# Designing a minibinder against a DUF1971 protein

Our target is a DUF1971 domain-containing protein from Alphaproteobacteria. Its site spans strands, loops and a short helix, with a hydrophobic patch flanked by charged and polar residues. Every binding effect and structure we discuss comes from computer prediction, not laboratory measurement.

Here is the target: MPIPEGHVSTRRSPEFTQDTIPPALRQAHETTHDTWVVIHVLEGRLRYCTISPASETVLEPGRPGEIEPEVKHRVEPLGVVRFYLEFHYPPERHPTPNA

And here is our starting binder, 71 residues long: MKLKKSKRKRIREAFSAFMDSVMNFMEEIKKELRKRLKKEPSERLQRLYERMEEMYFRAWAFYQKIKKKLQ

The predicted pose of the binder on its target:
Amino acid sequence: MPIPEGHVSTRRSPEFTQDTIPPALRQAHETTHDTWVVIHVLEGRLRYCTISPASETVLEPGRPGEIEPEVKHRVEPLGVVRFYLEFHYPPERHPTPNA
Amino acid sequence: MKLKKSKRKRIREAFSAFMDSVMNFMEEIKKELRKRLKKEPSERLQRLYERMEEMYFRAWAFYQKIKKKLQ
């Protein structure tokens, strides 16, 4: 399911590596209602796994992952990797100042 | 100022214990907020969750940065 039109990207996580990834991301977890997350791989490969239904996808530069709201998932580094998360929210929750 | 190897290890261990507790606390708060938001959506609670999540990632990054410096 694609990110709804009008959702805004106002927050990014720090970059993580295979050595600095928060352990919570490697365990089953989920986002909240109406929050999409895009996984951007800058270097290397990252396995993106959903839980119910079970699926696996390999992410790499130019092949980002999209996490739908409330989908249980986890990620697993496949060797050396650098990546970050980009959060997409409804605009009413995160109004962007006009430039 | 250089620290002795044994003192650096003790400081690193104390720092890690403290930060592990902080990260655990933030994780538990986030879990509780998610539960409440699933039962009843609330814009204020949702914004609080999102701020907690941002702080969580920032605290984790700080933890890893300092831990590396104390090696």

The binder's second helix makes most of the contacts. Its Phe57 sits among the target's Ser13, Pro14, Phe16, Pro22, Leu25, Leu85 and Phe87, with Trp60 nearby on target residues 20 to 23. Its Glu50 and Glu54 pair with the target's Arg93 and Arg11, while its first helix reaches the target's Glu30 and Thr32. Each trial mutates the best design so far and is compared with it.

## The hydrophobic patch and the Thr32 loop

In trial 1, the Glu53Lys + Phe57Asn variant is predicted to associate far less readily than the starting design. Both original side chains rest against the target's Phe87, and the variant has no reliable bound arrangement to inspect. We reverse a charge and remove an aromatic ring together, so this trial cannot separate their effects.

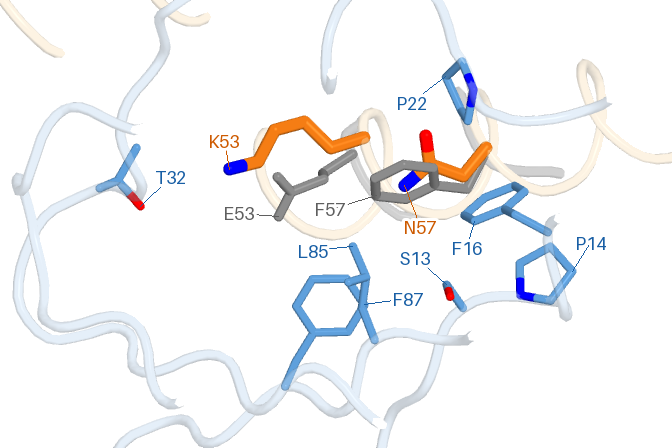
Glu53Lys + Phe57Asn near the target's Phe16, Leu85 and Phe87, with old side chains gray, new ones orange and target residues blue. Each close-up shows one of several predicted models, with close polar atoms joined by dashes; the discussion ignores those that don't recur across predictions.

Trial 2 evaluates Gln46Trp, and the computed call is strongly unfavorable. The binder's glutamine hydrogen-bonds to the target's Thr32. Tryptophan lies against Thr32, His33 and Arg93 but loses that bond, and contacts with the target's Glu30, Arg11 and Leu25 disappear elsewhere. The bulky ring may be shifting the whole binder.

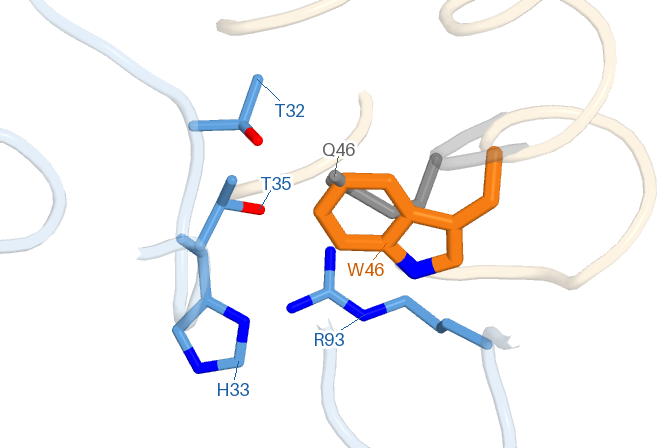
Gln46Trp with the target's Thr32, His33 and Arg93.

Trial 3 is Phe57Tyr, and in silico its affinity is on par with the best design so far. Tyrosine lets go of the target's Ser13 and Pro14 but keeps Phe16, Pro22, Leu25, Leu85 and Phe87. Apparently the patch accepts a hydroxyl when the ring remains. We keep phenylalanine.

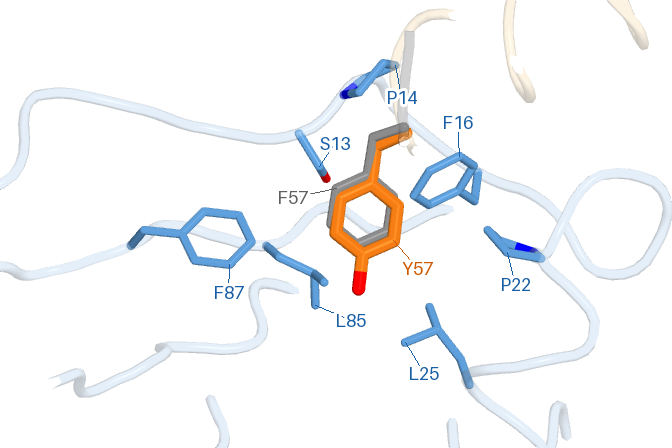
Phe57Tyr among the target's Phe16, Pro22, Leu25, Leu85 and Phe87.

Engineered into the first helix in trial 4, Arg34Lys tightens predicted binding. Like arginine, lysine leans on the target's Thr32, but it adds a hydrogen bond to the backbone of Glu30. That bond plausibly explains the gain, even as the binder's Phe57 slips off Ser13 and Pro14. We carry Lys34 forward.

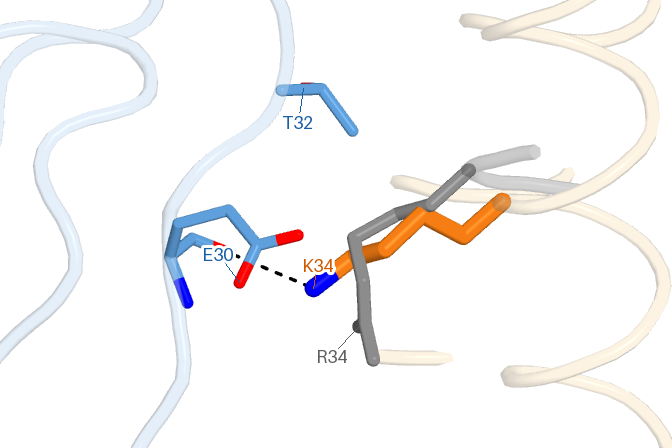
Arg34Lys beside the target's Glu30 and Thr32.

In trial 5, Glu54Ala + Phe57Arg is expected to make the binder far inferior to our new best design. Alanine still touches the target's Arg11, but arginine retains only Phe87 of the hydrophobic patch. A charge in such oily surroundings is the likely problem, though the mutations are not separated here.

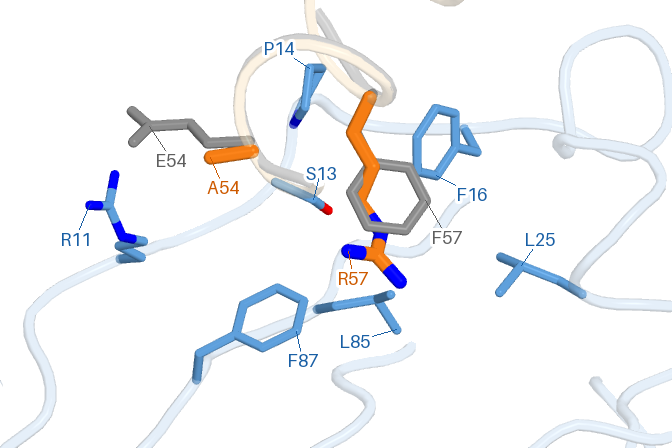
Glu54Ala + Phe57Arg with the target's Arg11, Phe16 and Phe87.

## Around the rim of the patch

Trial 6 brings Glu50Ser, and the modelled interaction keeps its strength. Serine stays against the target's Tyr89 but gives up a salt bridge to Arg93 and a hydrogen bond to His94. Perhaps those links add little once competition from water is counted, or a new bond from the binder's Glu54 to Tyr89 compensates. Glu50 stays.

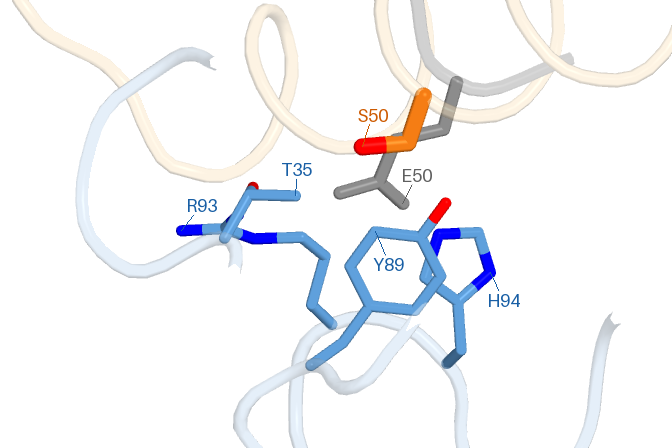
Glu50Ser near the target's Tyr89, Arg93 and His94.

In trial 7, the Trp60Tyr variant is predicted to associate less readily than the best design so far. Tyrosine lies along the target's Thr20, Ile21, Pro22 and Pro23, but tryptophan's hydrogen bond to the Thr20 backbone is gone. The indole seems valuable because it offers both a broad face and a well-placed donor.

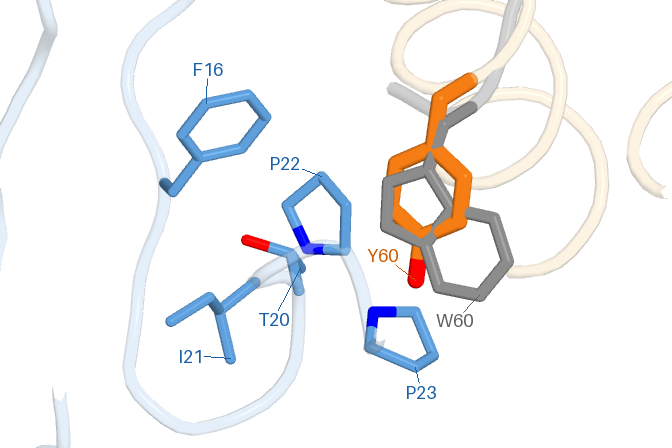
Trp60Tyr along the target's Thr20, Ile21, Pro22 and Pro23.

For Lys38Ala, trial 8, the computed call is neutral. The binder loses its salt bridge to the target's Glu30, and alanine finds no lasting contact. Surface ion pairs often contribute little, which may be the case here. We retain the lysine.

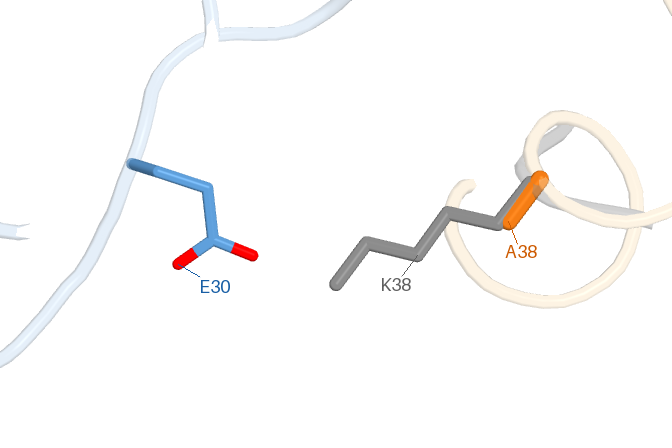
Lys38Ala opposite the target's Glu30.

With Arg58Leu in trial 9, affinity in silico matches the best design so far. Arginine only grazes the target's Pro14, whereas leucine settles against it. This extra hydrophobic contact is apparently too peripheral to matter, and we leave it behind.

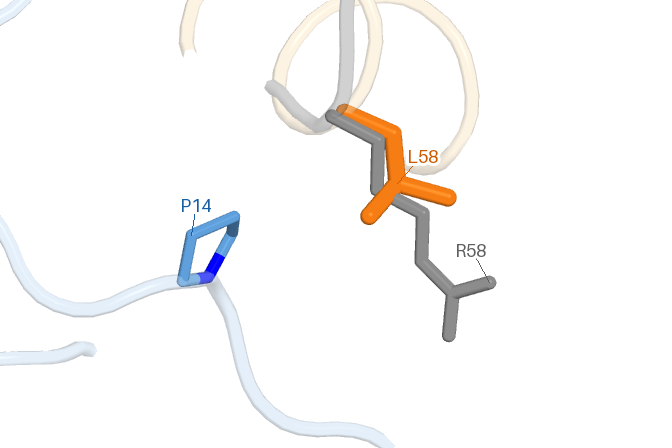
Arg58Leu next to the target's Pro14.

Introduced together in trial 10, Arg47Lys + Glu54Asp loosens modelled binding. Lysine, like the arginine before it, hardly reaches the target's Arg93, while aspartate forms a salt bridge with Arg11. Elsewhere, the binder's Lys34 comes off Thr32. That loss may matter, but the contacts give no clear explanation.

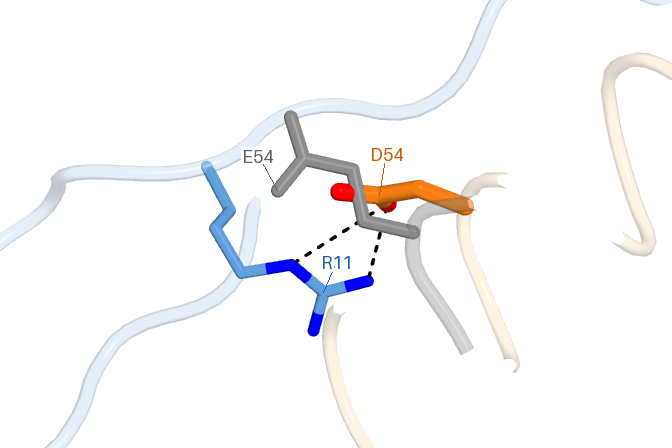
Glu54Asp facing the target's Arg11.

In trial 11, Gln64Met is expected to leave the binder on par with the best design so far. Both side chains rest on the target's Thr20, suggesting that the binder's amide is dispensable here. With no gain, we keep glutamine.

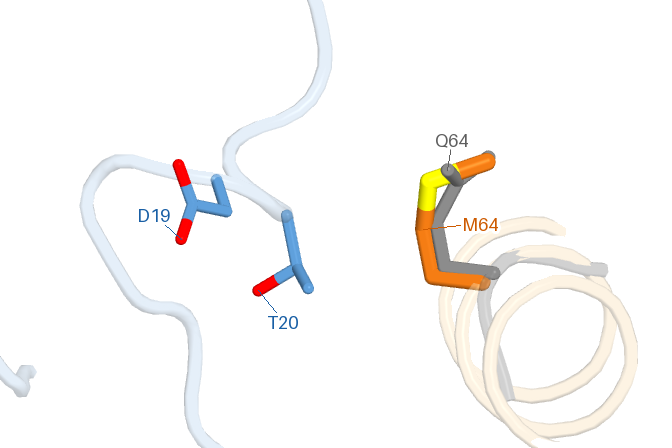
Gln64Met near the target's Asp19 and Thr20.

## The patch and its neighboring loops

Trial 12 takes Phe57Asn alone, and the predicted interaction loses much of its strength. Asparagine touches only the target's Phe16, abandoning Pro22, Leu25, Leu85 and Phe87. A small polar group presumably cannot fill this space, and this mutation could by itself account for trial 1.

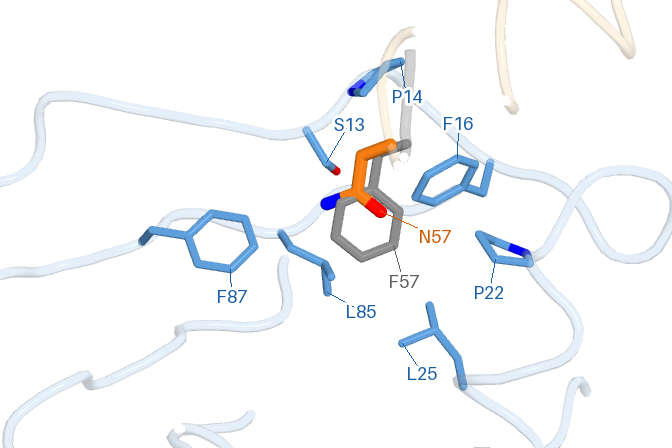
Phe57Asn among the target's Phe16, Pro22, Leu25, Leu85 and Phe87.

In trial 13, the Arg47Ser variant is predicted to associate as readily as the best design so far. Arginine merely brushes the target's Glu92 and Arg93, and serine makes no persistent contact, so there seems little to lose. We do not adopt it.

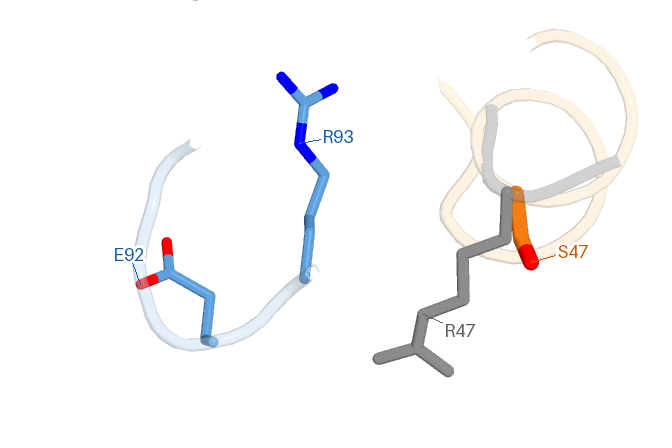
Arg47Ser near the target's Glu92 and Arg93.

Trial 14 evaluates Gln64Arg, and the computed call is strongly unfavorable. Arginine keeps the target's Thr20 and adds a hydrogen bond to the Asp19 backbone. Farther away, contacts form with Ala24, Ser13 and Pro14, but the Arg93 salt bridge and the packing on Arg11 and Leu25 vanish. Since methionine is tolerated, arginine's charge or reach may be pulling the helix out of position.

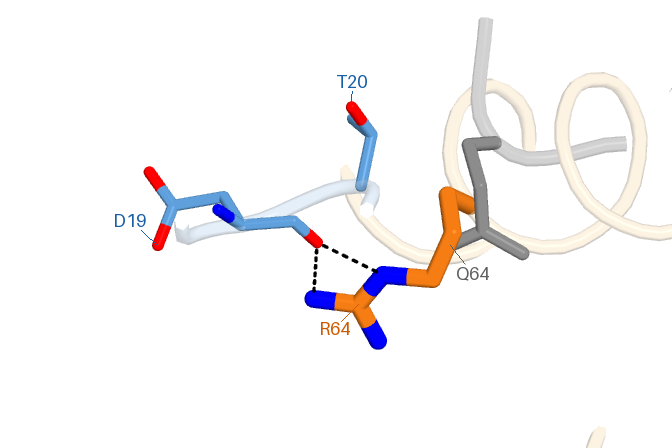
Gln64Arg beside the target's Asp19 and Thr20.

With Phe57Leu + Trp60Tyr in trial 15, affinity in silico declines relative to the best design so far. Leucine touches the target's Ser13, Phe16 and Phe87 but misses Pro22, Leu25 and Leu85, and tyrosine again lacks the Thr20 backbone bond. Trp60Tyr is unfavorable alone, so we cannot tell what leucine costs.

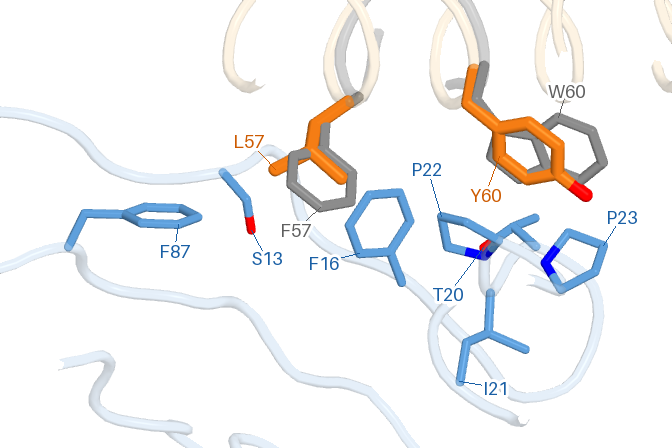
Phe57Leu + Trp60Tyr with the target's Phe16, Thr20, Pro22 and Phe87.

## The Arg93 loop and the Arg11 strand

Engineered into the binder in trial 16, Glu43Gln preserves predicted binding. Glutamate rests against the target's Arg93, and glutamine only skims it, while the binder's Gln46 gains a hydrogen bond to that arginine. The charge at position 43 appears optional, and we leave it unchanged.

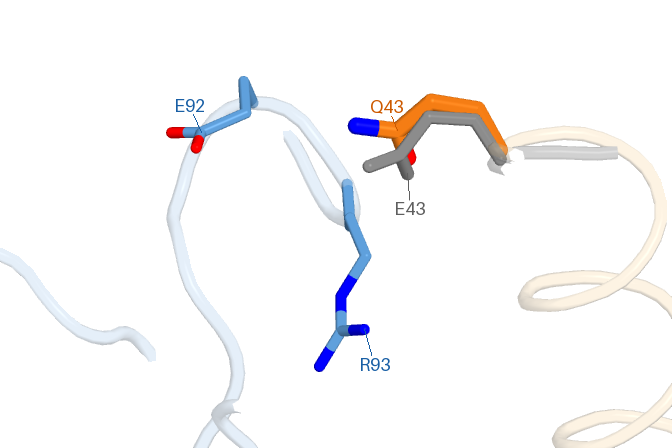
Glu43Gln near the target's Glu92 and Arg93.

In trial 17, Gln46Asn + Glu53Tyr is expected to make the binder inferior to the best design so far. The shorter asparagine loses the hydrogen bond to the target's Thr32. Tyrosine keeps Phe87 and adds Thr31 and Val37, but forfeits the salt bridge that Glu53 makes with Arg11 in our current design. The binder's Lys34 also leaves Thr32. Either mutation could be responsible.

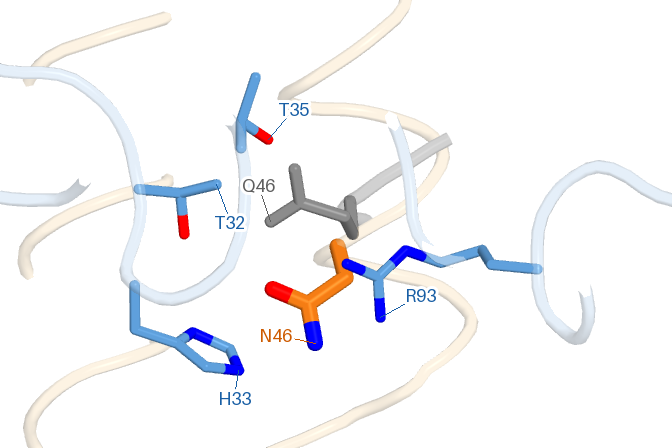
Gln46Asn with the target's Thr32, His33 and Arg93.

Trial 18 pairs Glu53Arg + Glu54Leu, and the modelled interaction holds its strength. Arginine gives up the salt bridge to the target's Arg11, stays on Phe87 and hydrogen-bonds to Tyr89, while leucine maintains the packing on Arg11. Neither acid seems essential, although we do not carry the pair forward.

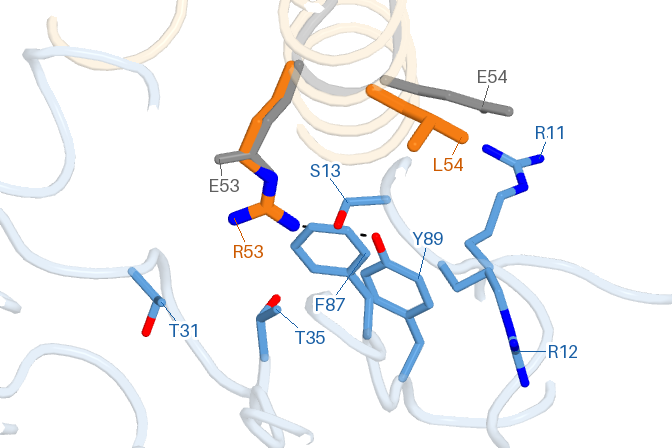
Glu53Arg + Glu54Leu with the target's Arg11, Phe87 and Tyr89.

In trial 19, the Arg47Asp + Glu50Asp variant is predicted to associate more readily than the best design so far. Asp47 barely reaches the target's His94. Asp50 keeps glutamate's contact with Tyr89, salt bridge to Arg93 and hydrogen bond to His94, and now also nestles against that histidine. The binder's Phe57 regains Ser13. A closer fit, or more negative charge near Arg93, could explain the gain, but neither mutation is isolated. We keep both.

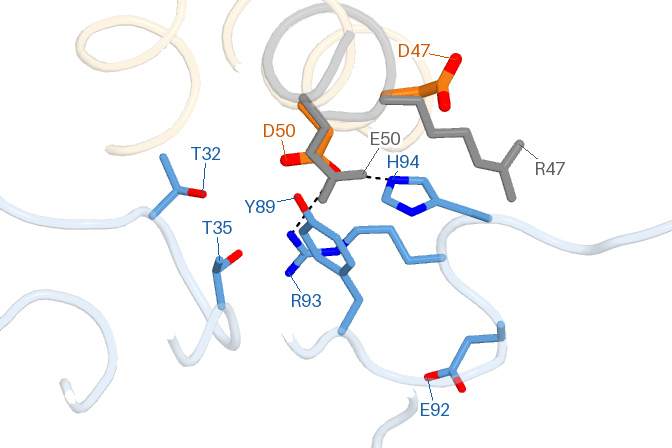
Arg47Asp + Glu50Asp with the target's Tyr89, Arg93 and His94.

## The whole interface

Our best design overall carries Arg34Lys + Arg47Asp + Glu50Asp. It is predicted to bind far better than the start, with a confidently modelled interface.

Here is its sequence: MKLKKSKRKRIREAFSAFMDSVMNFMEEIKKELKKRLKKEPSERLQDLYDRMEEMYFRAWAFYQKIKKKLQ

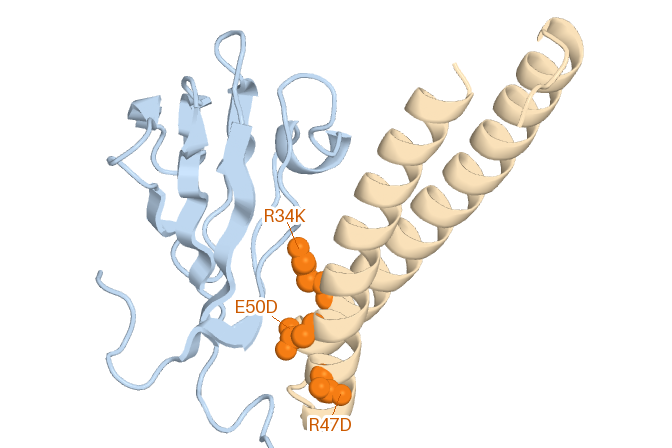
The final complex, with the target pale blue, the binder pale orange and side chains that differ from the start as orange spheres.

So what does this target want? The predictions favor an aromatic ring at binder position 57, phenylalanine or tyrosine, filling the hydrophobic patch. They favor tryptophan at 60, bonded to the target's Thr20 backbone. Around the target's Thr32, they favor the binder's Gln46 and a lysine at 34 that reaches the Glu30 backbone. Facing the target's Arg93 and His94, they favor aspartates at 47 and 50, taken as a pair.

Binder positions 38, 43 and 58 each tolerate the substitution tried, 53 and 54 can give up their acids together, and 64 accepts methionine. The predictions argue against asparagine and probably arginine at 57, tyrosine at 60, tryptophan at 46 and arginine at 64. Above all, they favor keeping the aromatic residues seated, since a new local contact can come at the expense of the wider interface.